# Redesigning a minibinder against a DNA methyltransferase

The target was DNA (cytosine-5-)-methyltransferase from Cyanophyceae.

Target sequence: MKHKLIDLFAGAGGLTTGFHLAGFDSLCAVELEPKALATYRHNYPNTKVVNQDIRKVNPSELRETLGLRQEELTALIGGPPCQGFSRNIPAGYRYLDDSRNQLHRTFLEFVQEFKPLYVVMENVPEILKAYDGVVKNEITEQLEKQGYKVISESLNSANYGVPQTRSRAFFLASLDKTPQLSEPTHFGDIRGDYRNVKSCNQLDLLKSDIAILNHS

Starting binder: MVEITVRTDASEEERELLEEFARELEKAFNEGREISLEEILKASTHVQALVESGAEVTVEIREV

All structures and binding outcomes described here came from computer prediction, and none was measured.

1. The first mutant was T45M, in the binder's second helix, where threonine lay against the target's S157, R166 and R168. The replacement was predicted to stabilize the complex, and this became the working design. The binder shifted, and methionine reached the target's L155, N156 and F170 while keeping S157 and R168. Its longer, flexible side chain probably gave it access to hydrophobic surface beyond threonine's reach.

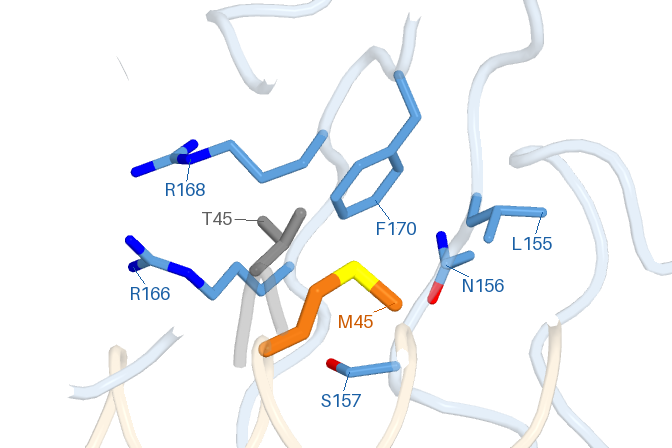
T45M, with the old side chain in gray, the new one in orange and target residues, including L155, S157 and F170, in blue. Dashes in these pictures mark polar contacts in a single prediction; a bond that most other predictions lack is treated as absent in the text.

2. L41S, one helical turn earlier, changed a leucine nestled among the target's F19, L155, F170 and L172. The predicted effect was strongly negative. Serine retained only F170 and the binder moved, suggesting that a small polar residue left this hydrophobic patch poorly filled.

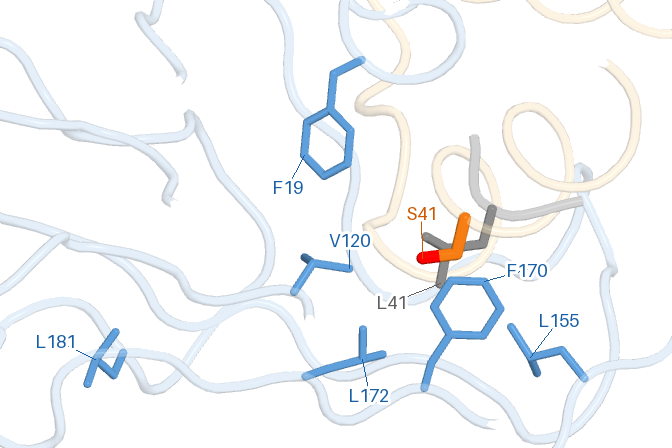
L41S among the target's F19, L155, F170 and L172.

3. F21W+L25W+A49Y enlarged residues in both helices. F21 touched the target's Y160, L25 touched its L21, and A49 grazed its R166. Together they were predicted to destabilize the complex. The tryptophans kept the same partners and tyrosine added the target's Q164, but binder I35 left target A22. The combined bulk may have pushed the binder out of position.

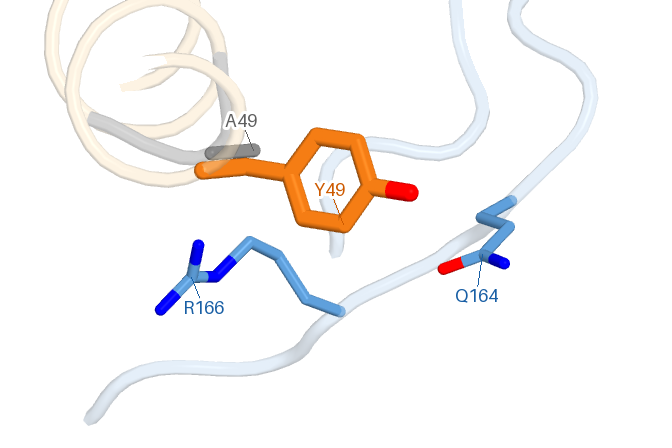
A49Y beside the target's Q164 and R166.

4. V51F replaced a valine late in the second helix that only brushed the target's A12. Its predicted effect was positive, and it joined T45M in the working design. The ring lay against the target's A12, G13, G14 and T39, while the binder's first helix gained contact with target V162 and P163. Glycines leave the backbone exposed, which plausibly suited a broad, flat side chain.

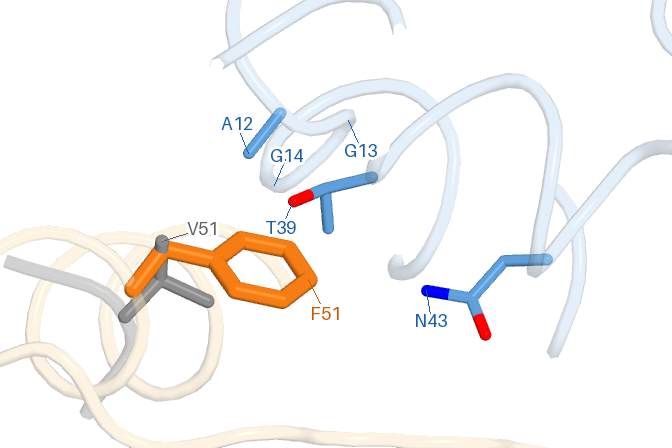
V51F with the target's A12, G13, G14 and T39.

5. L37I altered a leucine near the start of the second helix that rested on the target's L172 and L181. Predicted stability was essentially unchanged, so leucine stayed. Isoleucine held L172 but lost L181, suggesting some tolerance for a differently shaped hydrophobic residue.

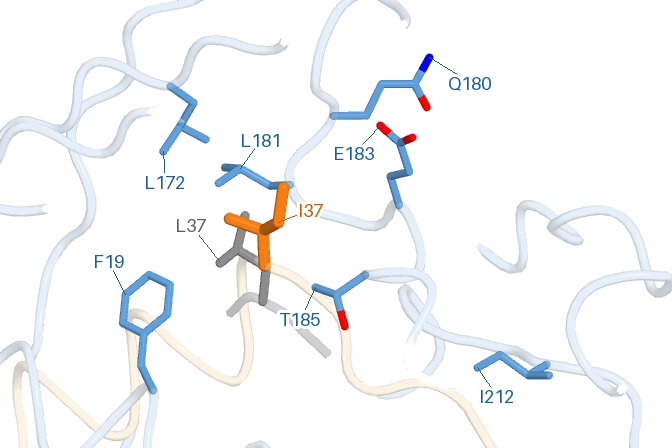
L37I near the target's F19, L172 and L181.

6. In F21I+E34A+L41I, F21 had skimmed the target's Y160, loop residue E34 had no lasting partner, and L41 had filled the patch around target F170. The predicted effect was neutral, and the mutant was set aside. I21 made no consistent contact, A34 met target K207, and I41 kept target L155, F170 and L172. Unlike serine, isoleucine apparently preserved enough hydrophobic packing, although the replacements could have offset one another.

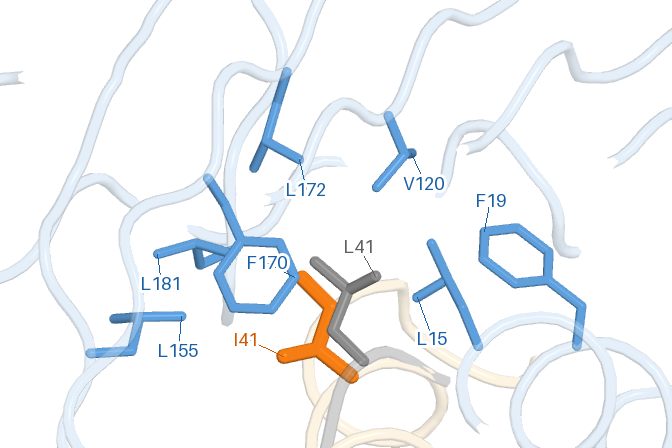
L41I with the target's F19, L155, F170 and L172.

7. V57E changed a second-strand valine whose backbone hydrogen-bonded to the target's N43. It was predicted to destabilize the complex greatly. Glutamate only grazed N43, the hydrogen bond disappeared, and binder V59 lost target H20 as the binder moved. Valine favors strands, so a charged residue with less of that preference may have unsettled this segment.

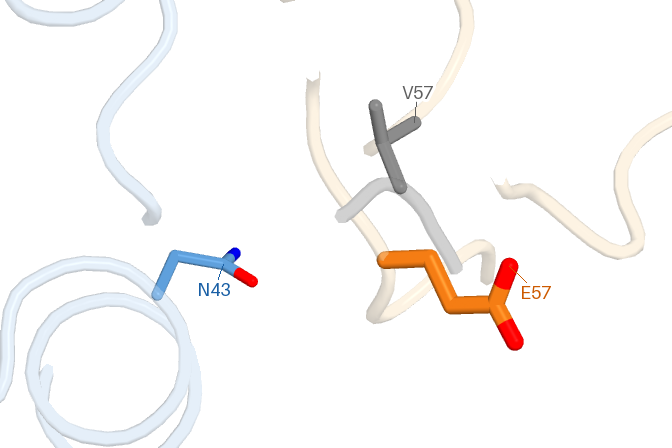
V57E next to the target's N43.

8. Q48E replaced a second-helix glutamine in light contact with the target's G14, L15 and R166. The predicted effect was negative. Glutamate ended up close to the target's E122, and because the side chain hardly changed in size, repulsion between the two acids was the likely cause.

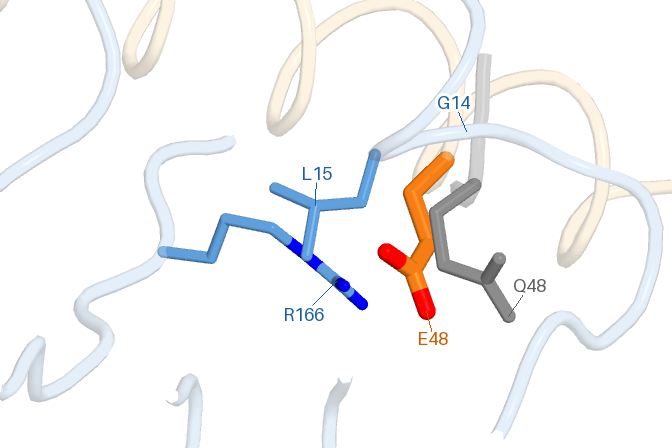
Q48E with the target's G14, L15 and R166.

9. I40L+K42R+A49Q ran along the second helix, where I40 touched the target's G18, F19 and A22, K42 its Y160, and A49 its R166. The combination was predicted to destabilize the complex. All those contacts survived, and Q49 added hydrogen bonds to target S157 and the backbone of target Q164. However, binder L41 and M45 lost target F19 and R166, respectively, so the new bonds may not have repaid the disturbed packing.

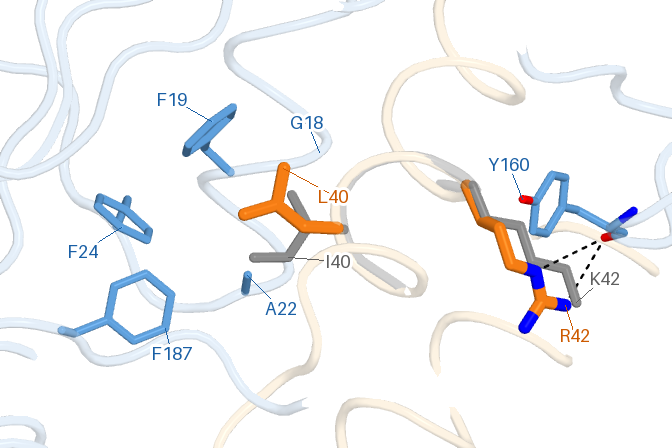
I40L and K42R near the target's F19, A22 and Y160, with the old binder superimposed on the new pose.

10. L37R+E38R+M45L altered the same helix. L37 lay on the target's L172 and L181, E38 hydrogen-bonded to its Y160, and M45 covered the surface around its L155, S157 and F170. Here the predicted effect was negative. R37 formed a salt bridge with target E153, but R38 had no stable partner and L45 lost contacts including target N156 and S157. Those losses possibly outweighed the new charge pair.

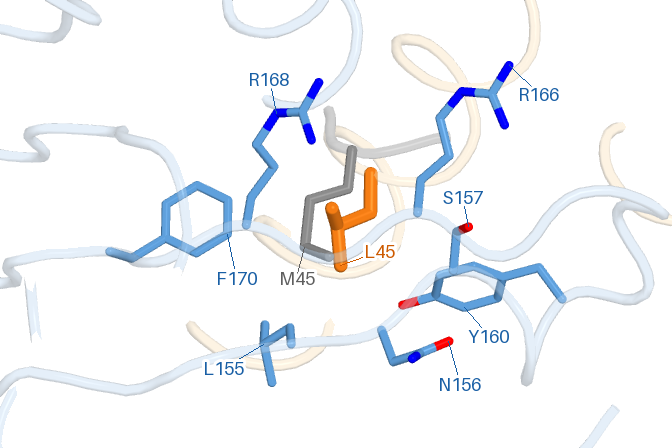
M45L among the target's L155, S157, Y160 and F170.

11. I61Q exchanged a second-strand isoleucine that leaned on the target's H20 and L21. The complex was predicted to be destabilized. Glutamine made only glancing contact with these residues and the target's K2 and G23, probably because a polar amide covered this surface less well than a branched hydrocarbon.

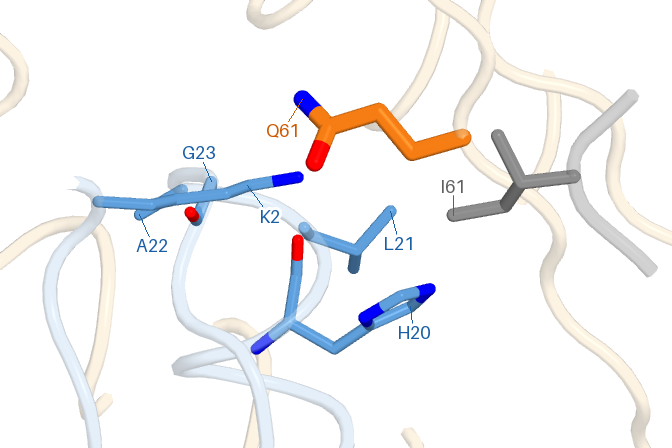
I61Q beside the target's K2, H20, L21 and G23.

12. L37V+K42W+E52Q changed the leucine on the target's L172 and L181, the lysine on its Y160, and a second-helix glutamate salt-bridged to its R166 and R168. Their joint predicted effect was negative. V37 moved to target L203, W42 stayed on Y160, and Q52 scarcely reached the arginines. Losing the salt bridges was a plausible cost, though it could not be separated from the other changes.

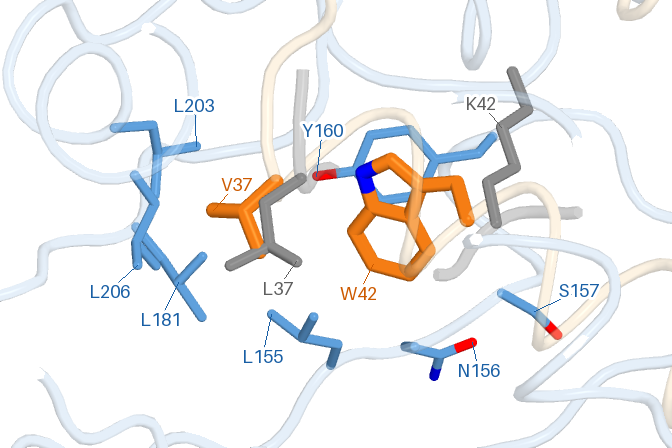
L37V and K42W with the target's Y160, L181 and L203.

13. I35K+M45T+I61L replaced the loop isoleucine on the target's A22, the methionine against its L155 and F170, and the strand isoleucine on its H20 and L21. The mutant was predicted to destabilize the complex severely. The binder could not be placed reliably, so contacts offered no explanation. Undoing the favorable T45M may have contributed.

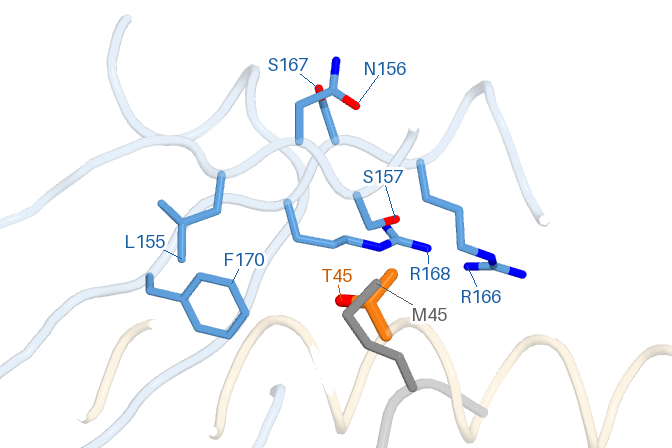
M45T with the target's L155, S157 and F170.

14. In I35V+E38P+A49I, the old residues touched the target's A22, its Y160 and L181, and its R166, respectively. A large negative effect was predicted. V35 kept A22 and I49 added target Q164, but P38 lost the hydrogen bond to Y160, and binder L37 came away from L181. Proline lacks both an acidic group and a backbone NH, and may have changed how the start of the helix sat.

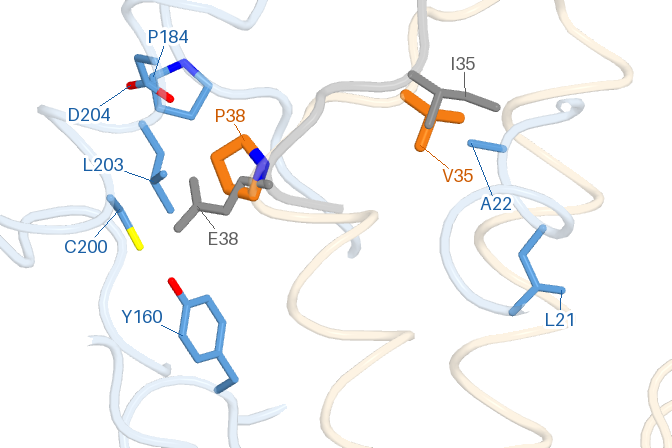
E38P and I35V near the target's A22, Y160 and C200.

15. I35P+S44V+V59I spanned loop, helix and strand. I35 rested on the target's A22, S44 hydrogen-bonded to its backbone at L15 and G18, and V59 touched its T17, H20 and L21. The set was predicted to stabilize the complex and entered the working design. P35 kept A22, V44 fitted against target L15, G18, F19 and F170, and I59 gained a backbone hydrogen bond to H20. Binder E34 also formed a salt bridge with target K2. Valine's hydrophobic packing may have outweighed serine's hydrogen bonds, but no replacement was tested alone.

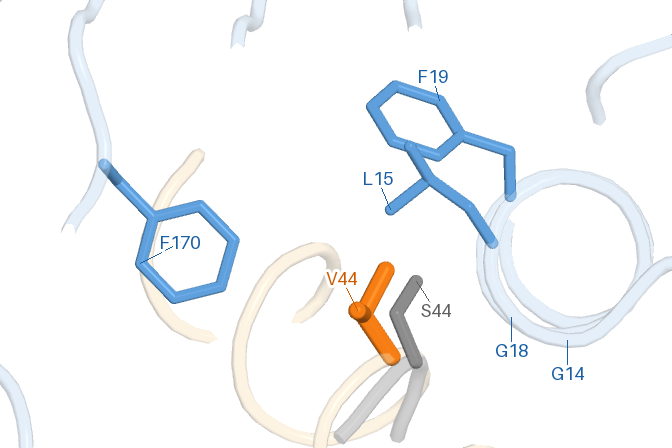
S44V among the target's L15, G18, F19 and F170.

16. S36P+L37I+T58Q changed a loop serine that brushed the target's I212, the leucine on its L172 and L181, and a strand threonine hydrogen-bonded to its N43. The predicted effect was sharply negative. P36 had no persistent contact, I37 traded L181 for target F19, Q58 lost the hydrogen bond, and binder E34 lost its salt bridge. Since L37I had been neutral in an earlier design, a second consecutive proline or the weakened link to N43 seemed likelier causes.

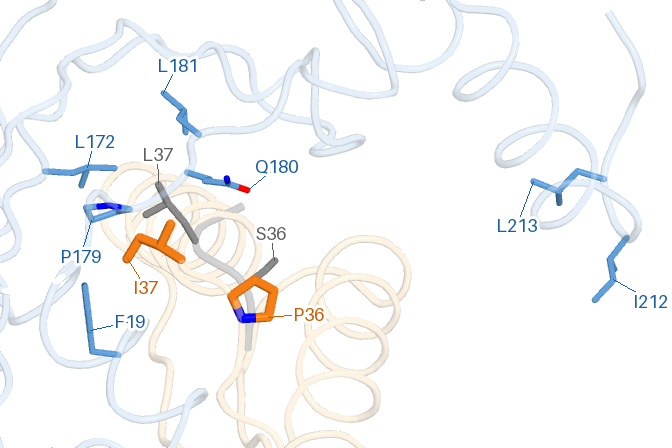
L37I and S36P with the target's F19, L172, L181 and I212.

The best design overall was mutant 15, carrying I35P+S44V+T45M+V51F+V59I. It was predicted to form a far more stable complex than the starting binder, with a confidently modelled interface.

Final binder: MVEITVRTDASEEERELLEEFARELEKAFNEGREPSLEEILKAVMHVQALFESGAEVTIEIREV

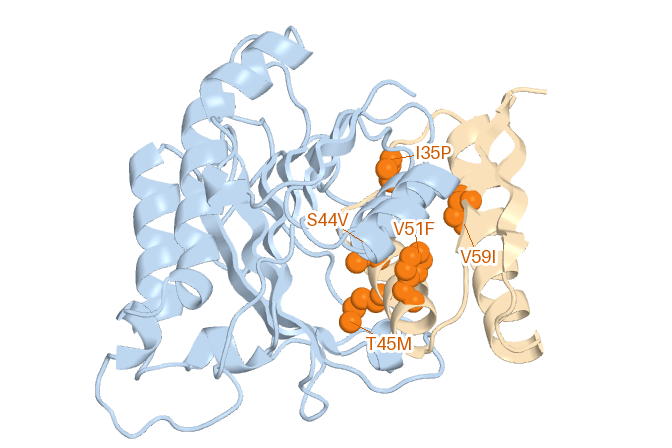
The final complex, with the target in pale blue, the binder in pale orange and side chains that differ from the start as orange spheres.

The predictions favored a binder whose second helix presented a well-filled hydrophobic face. That meant leucine or perhaps isoleucine at 37 and 41 against the patch around the target's F170 and L172, methionine at 45 reaching its L155, and phenylalanine at 51 over its G13 and G14. Binder V44 was favored as part of a set with P35 and I59.

Around that core, the favored binder kept a neutral residue at 48 near the target's E122, and glutamate at 52 facing its R166 and R168. The second strand mattered too, with valine at 57, a hydrogen bond from T58 to target N43, and hydrophobic residues at 59 and 61 beside target H20.

The predictions disfavored a small polar residue at binder position 41, an acid at 48 or 57, and glutamine at 61. Larger residues at 49 and prolines at 36 or 38 appeared only in combinations predicted to destabilize the complex, so the case against each was less certain.